The target is gamma-glutamylcyclotransferase from a Nitrososphaeria archaeon: MSKSRVSIGLSLSEVWFFAYGWALDKSLLKKVIGECGEPRRAILHGYRLVFDVFSPSWRGGVANIVEDVDSVVYGAVYKIDQNQLIRLDEAVGVPHIFSRRKVNVMVEGIGNLESVTYISTSERKRWIKPSEQYLSAFLRGLKQLKYEDHVTQKIKKIALGEI

The starting minibinder has 89 residues: MIKELKEAIKELKELLKNAGKMTNEEVFERGAQIGKEVAELMGDGFYYKLLEDIAKAMLDKKLLKYVIESMIDIVERELRVEKAREARQ

Here is the predicted structure of the unmutated complex.
């Protein structure tokens, strides 16, 4: 059986999930949504990564994205079902903390895909330093995806409030 | 319900303003009291989770302030939703 034919399809109940932040760490994501297929690297154009949402559980800022025509967000897509999407909703505090948003992402090896991601509902926009635990998870996820050092270094600078 | 949500917002903002003059325990106790009132008013299990979030922050006034700010944002959003709902009736 060809693995490539199995990995392409999307059933009626499935969606592409665009992950950034903690959700990039495969171990953490698996703990939340269970079995995860292989991710594909993806880029979301027209958004900028920020740390402006407070998480009591992480005891610090967590990643969010805001519109910015000149910026990109590096992440990954996962194919997930509706039960997994509900578990993600719960993990990120939908609808009060984050909301589901449809975005178009450029997916490595596939091209442009419509995906679901999470964006903060808050109008309060200020930098909140992430905990070392959160930042480590984010950076670990980027390295698992084999993103280059300039990507991880940029995330470190954003986390420190330097850019 | 609008009146009660407005009062909760007022109380949370006053707490945030006065937090510097209060002990961590005083900020926690007052925040938890207001959070409980909001949870009872909204009837949503998610809002009872906010009380847990306050407890996670209770020994760190900086974290308590962030939780209080988040509560204000959530209640202000609910007030806007409630106003829109009543406008349609």

The target site is mostly loops, with a patch around F54, P56 and R59, a stretch from G93 to I97, and a largely polar run from T121 to I128. The binder faces it with helices 3 and 4. All structures and binding effects here are computed estimates, untested by experiment. Edits always refer to the binder, and each design is compared with the baseline, the best design so far.

Q: L63 rests on target F54 and R59, E69 pairs with target R126, R77 grazes target P95, and R80 grazes target E123. What does L63K/E69L/R77E/R80K do?

A: It ranks far lower, with no reliable placement on the target. Losing both a hydrophobic contact and a salt bridge is a plausible cause.

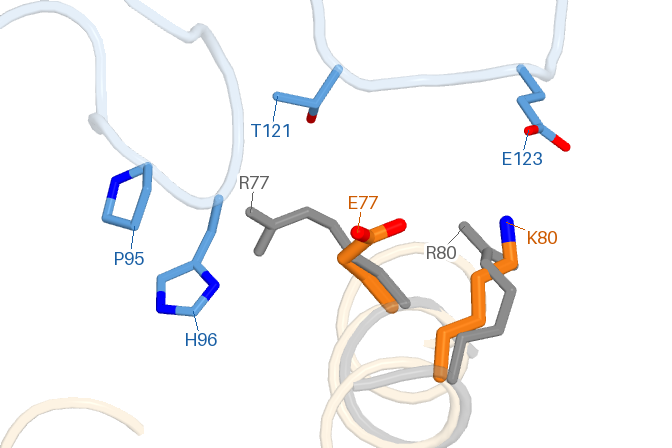
R77E and R80K on the baseline pose near target P95, H96, T121 and E123, with old side chains gray, new ones orange and target residues blue. Here and below, any dashes link polar atoms that lie close in one sampled model; the text counts only contacts that most of the models share.

Q: A57 has no steady partner, while D73 hydrogen-bonds to target S122 and pairs with target R124. How does A57W/D73Y fare?

A: It underperforms badly in silico, and its pose is uncertain. Tyrosine cannot replace the charge, and two large rings may crowd the interface.

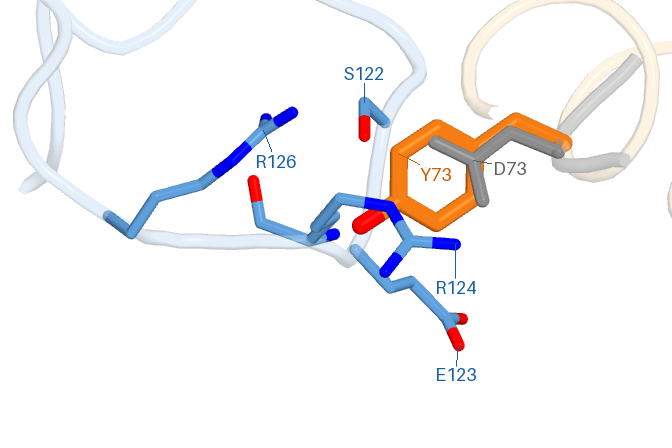
D73Y on the baseline pose near target S122, R124 and R126.

Q: F46 lies against target H96, A57 has no steady partner, and E78 and R80 skim target H96 and E123, respectively. What about F46R/A57L/E78K/R80M?

A: Binding is predicted to weaken greatly, with no dependable pose. Arginine may suit the target histidine less well than an aromatic ring does, though any of the edits could contribute.

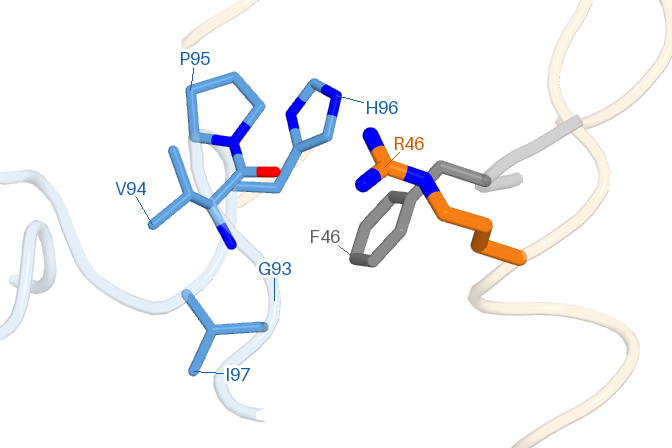
F46R on the baseline pose beside target G93 to I97.

Q: D44L/F46W/D73S/R77H changes the unengaged loop residue D44, along with F46 on target H96, D73 on target R124 and R77 near target T121. What follows?

A: The design ranks far lower and finds no convincing position. Serine is short and neutral, so the lost aspartate is again a suspect.

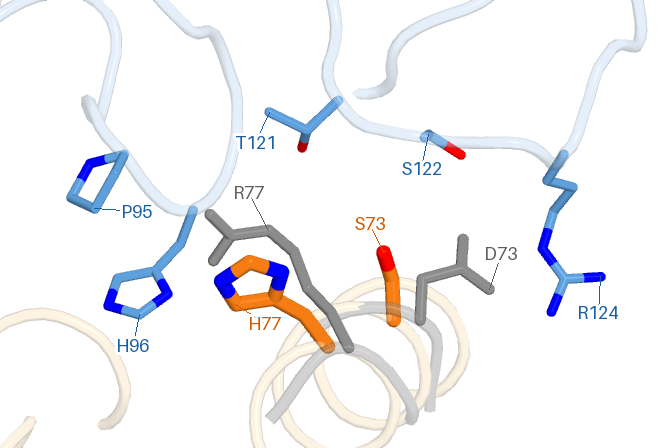
R77H and D73S on the baseline pose near target P95, T121, S122 and R124.

Q: F46 and I74 both meet target H96, L63 meets target F54 and R59, and R80 brushes target E123. How does F46E/L63K/I74M/R80E compare?

A: The modelled interaction gets much weaker, leaving the pose unresolved. Charges replace two hydrophobic contacts, and K63 and E80 may be repelled by target R59 and E123.

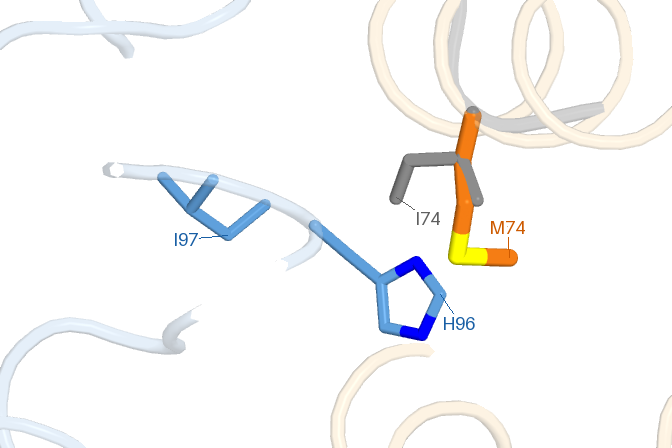
I74M on the baseline pose beside target H96 and I97.

Q: Y47 has no steady contact, V67 skims target F54, and R77 and E78 skim target H96. What does Y47L/V67A/R77N/E78L do?

A: It ranks far higher and becomes the baseline. L47 settles on target H96 and A67 on target F54. L50 gains target H96 and I97, and I54 gains target P56, although K56 loses its hydrogen bond to target S57. Smaller side chains may let the helices sit closer, but no single edit can be credited.

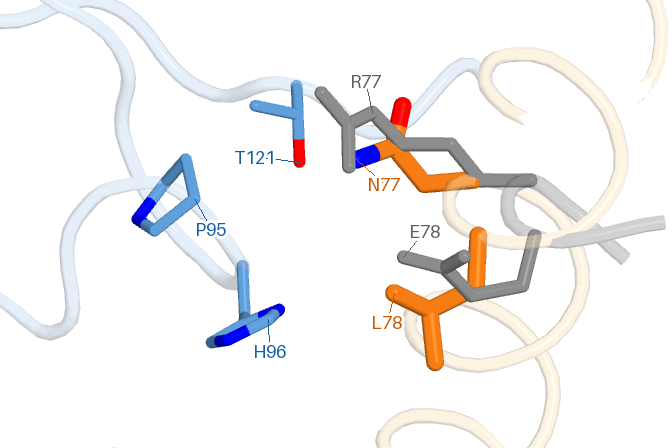
R77N and E78L near target P95, H96 and T121.

Q: A57 now touches target F54, while E69 lies along target R124 and pairs with target R126. What about A57E/E69Q?

A: It is predicted to weaken binding sharply, and no trustworthy pose emerges. Glutamine cannot form the salt bridge, and glutamate probably fits poorly against the phenyl ring.

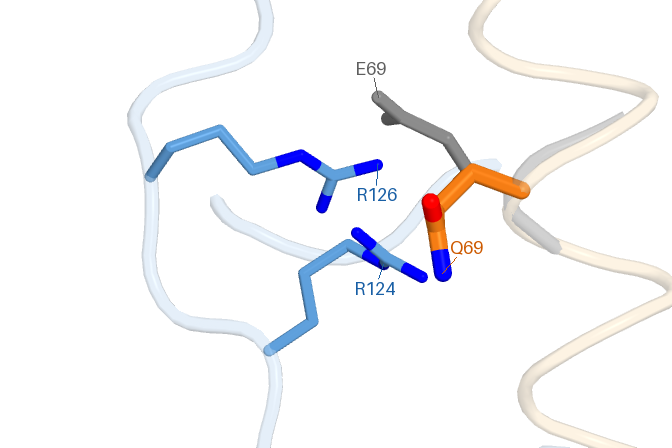
E69Q on the baseline pose near target R124 and R126.

Q: L47 rests on target H96, which L78 only grazes. How does L47Y/L78R fare?

A: It ranks far lower. Y47 hydrogen-bonds to target H96, but L50 and I74 lose that residue and R78 finds no steady partner. The new bond apparently does not repay the lost packing.

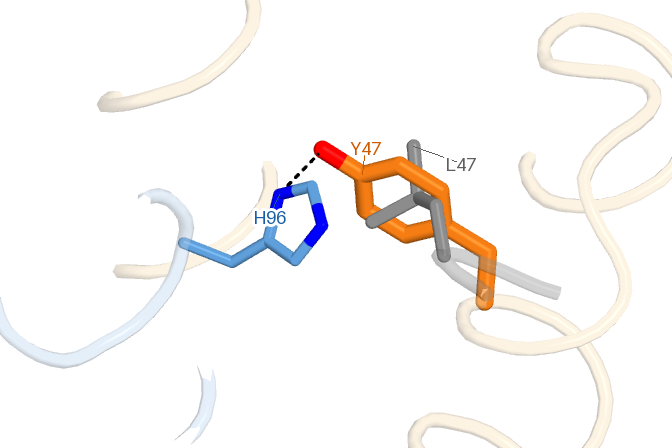
L47Y beside target H96.

Q: L50 covers target H96 and I97, and the loop residue D60 pairs with target R59. What does L50W/D60E do?

A: It underperforms in silico. E60 keeps the salt bridge, while W50 meets target V92, G93 and I97. Binder positions 46, 50 and 74 all lose target H96, suggesting that the indole is too bulky.

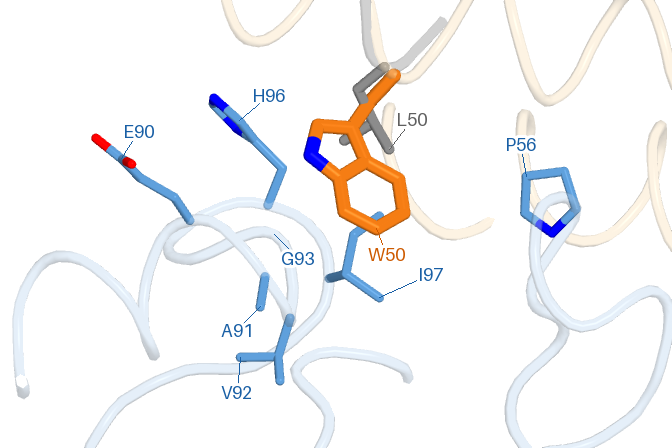
L50W among target V92, G93, H96 and I97.

Q: L50 touches target H96 and I97, and I74 also leans on that histidine. How does L50I/I74V compare?

A: It outperforms the baseline in silico and replaces it. I50 keeps both partners and adds target G93, while N77 gains target T121. V74 makes only light contact, and F46 leaves target H96. Isoleucine's branching may fit this loop better, though the two edits are not tested separately.

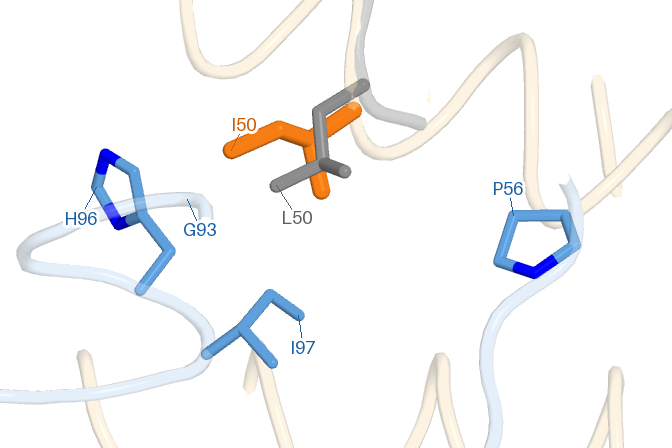
L50I among target P56, G93, H96 and I97.

Q: D44 now hydrogen-bonds to target H96, and I50 sits against target G93, H96 and I97. What follows from D44H/I50Y?

A: The modelled interaction gets weaker. H44 touches target H96 without the hydrogen bond, Y50 lies on target P56 and I97, and F46 shifts from target E90 to H96 and I97. The tyrosine may be too large for isoleucine's niche.

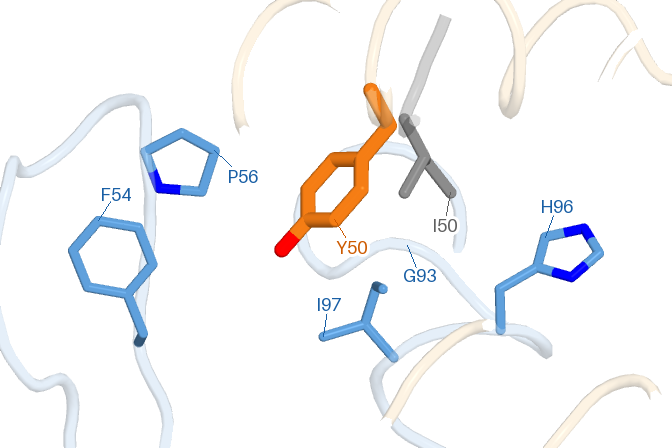
I50Y near target P56, G93, H96 and I97.

Q: I54 contacts target P56, and I72 just reaches target R124. What does I54V/I72L do?

A: The ranking is essentially unchanged, so the baseline stays. V54 keeps target P56, L72 rests on target R124, and E76 pairs with that arginine. The added contacts bring no clear benefit.

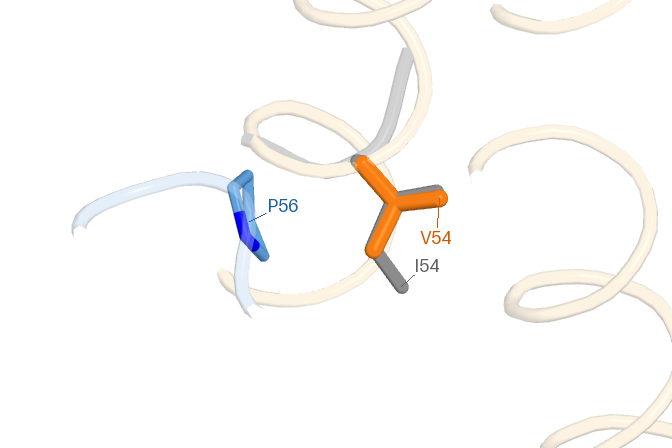
I54V beside target P56.

Q: With I54 on target P56 and D73 bonded to target S122 and R124, how does I54L/D73G fare?

A: It ranks far lower and cannot be placed reliably. Glycine removes the carboxylate and may loosen helix 4. Tyrosine and serine here also accompany steep drops, which points to the aspartate, although other edits are always present.

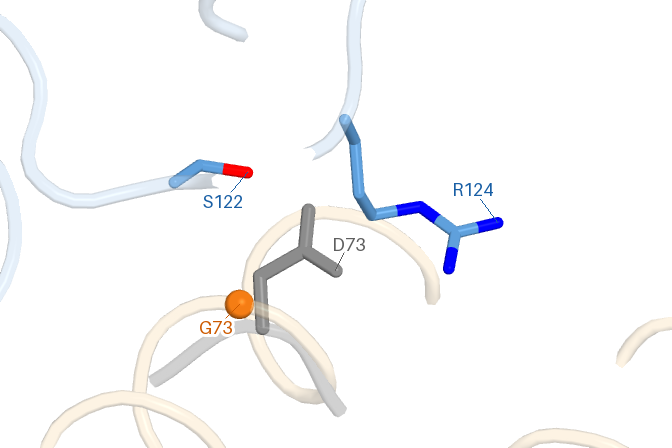
D73G near target S122 and R124.

Q: I50 meets target G93, H96 and I97, while N77 touches target T121 and hydrogen-bonds to the backbone of target P95. What about I50Y/N77M?

A: Binding is predicted to weaken. Y50 again moves to target P56 and I97, M77 trades the hydrogen bond for contact with target H96, and A67 loses target F54. Both excess bulk and the missing bond may matter.

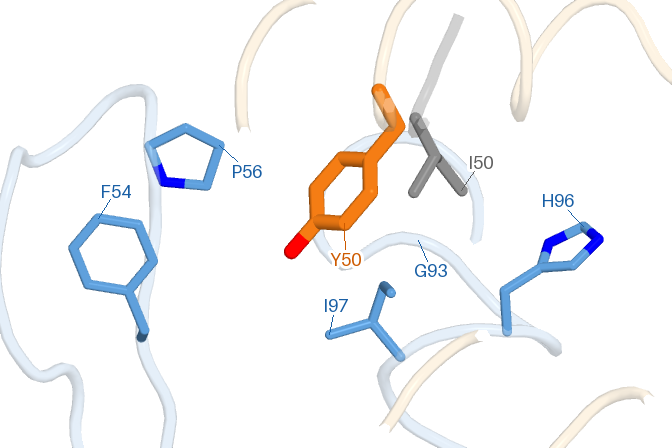
I50Y among target F54, P56, G93, H96 and I97.

Q: L47 and I50 share target H96, and L63 and Y66 share target F54. What does L47K/I50A/L63F/Y66H do?

A: It ranks lower. F63 and H66 keep their predecessors' partners, but K47 only skims the target loop, A50 loses target G93, and D44 and F46 lose their earlier contacts. The cost therefore seems to lie around helix 3.

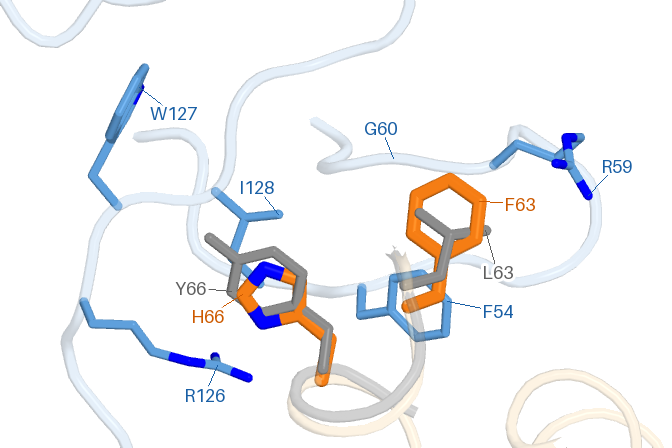
Y66H and L63F near target F54, R59 and I128.

Q: D60 and E69 form salt bridges with target R59 and R126, respectively. How does D60P/E69G compare?

A: It underperforms by a wide margin in silico. P60 hardly reaches target R59, and G69 offers only a backbone hydrogen bond to target R124. Losing both charge pairs probably outweighs the contacts gained elsewhere.

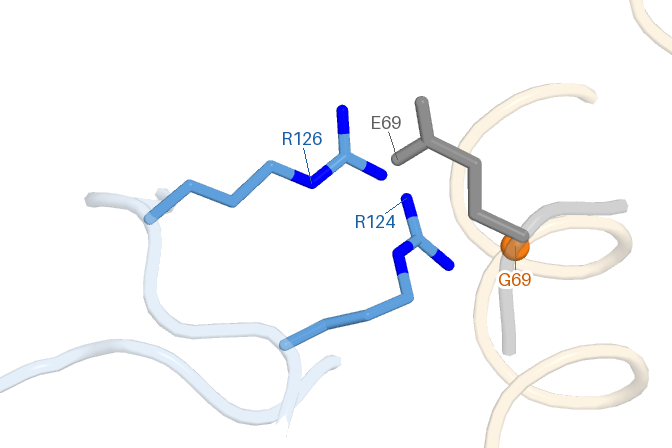
E69G near target R124 and R126.

Q: D60 pairs with target R59, while R80 now pairs with target E123 and hydrogen-bonds to the backbone of target T121. What follows from D60Y/R80T?

A: The modelled interaction gets much weaker. Y60 lies against target R59 and hydrogen-bonds to it, but T80 has no lasting contact. Neutral side chains seem to be poor substitutes for these salt bridges.

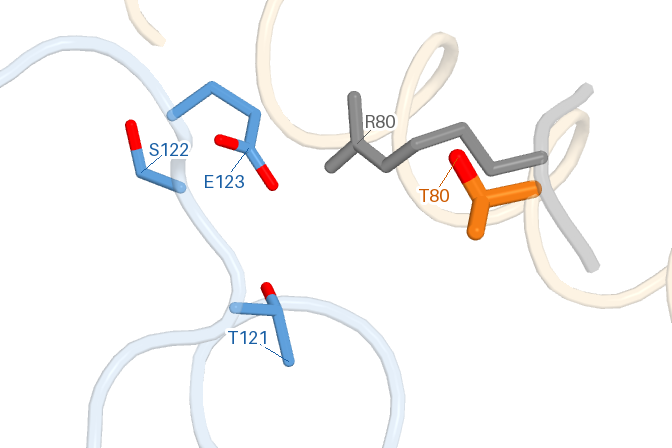
R80T near target T121, S122 and E123.

Q: F46 rests on target E90 and G93, L47 on target H96, and A57 and A67 on target F54. What does F46A/L47F/A57K/A67T do?

A: It ranks far lower. A46 and F47 disengage, K57 only brushes target R59, and T67 only brushes target F54. I50 and D53 lose packing too, perhaps because enlarging the alanines holds the helices away.

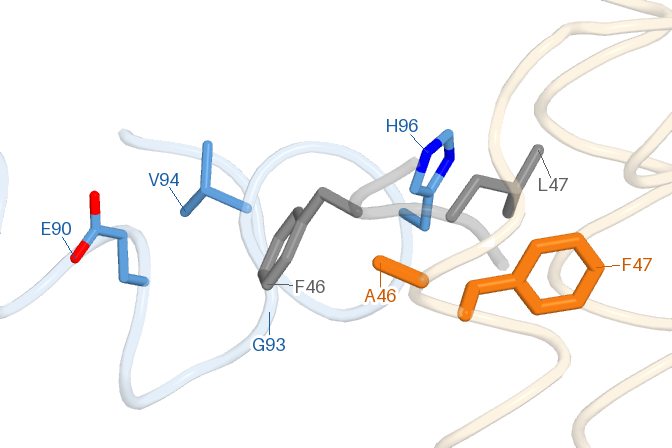
F46A and L47F near target E90, G93, V94 and H96.

The best design overall carries Y47L/L50I/V67A/I74V/R77N/E78L and ranks far higher than the start: MIKELKEAIKELKELLKNAGKMTNEEVFERGAQIGKEVAELMGDGFLYKILEDIAKAMLDKKLLKYAIESMIDVVENLLRVEKAREARQ

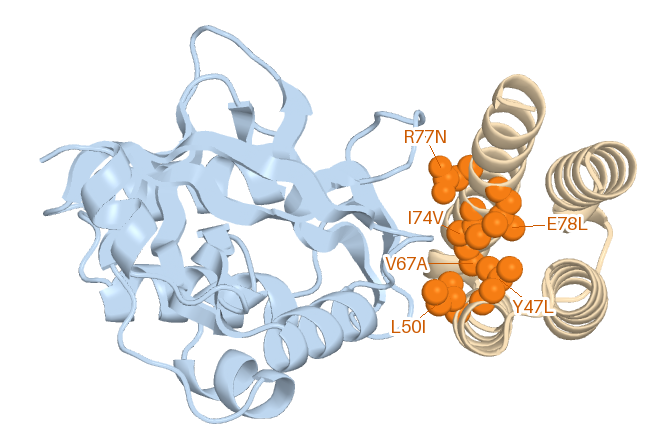
The final complex, with the target pale blue, the binder pale orange and side chains that differ from the start as orange spheres.

For this target, the predictions favor closely fitted hydrophobic side chains bordered by complementary charges. At the target's G93 to I97 loop, they favor medium aliphatic residues at binder positions 47 and 50, supported by aromatic F46 and a hydrogen bond from D44. Around target F54, they favor small A57 and A67 beside the larger L63 and Y66, while isoleucine or valine at binder position 54 covers target P56.

Among polar contacts, they favor acidic D60, E69 and D73 opposite target R59, R126 and R124, respectively, with N77 bonding to the backbone of target P95 and basic R80 reaching target E123. They disfavor removing those charges, putting an aromatic ring or alanine at position 50, and introducing charge at 46, 47, 57 or 63. Because every design combines edits, these preferences for single positions remain inferences.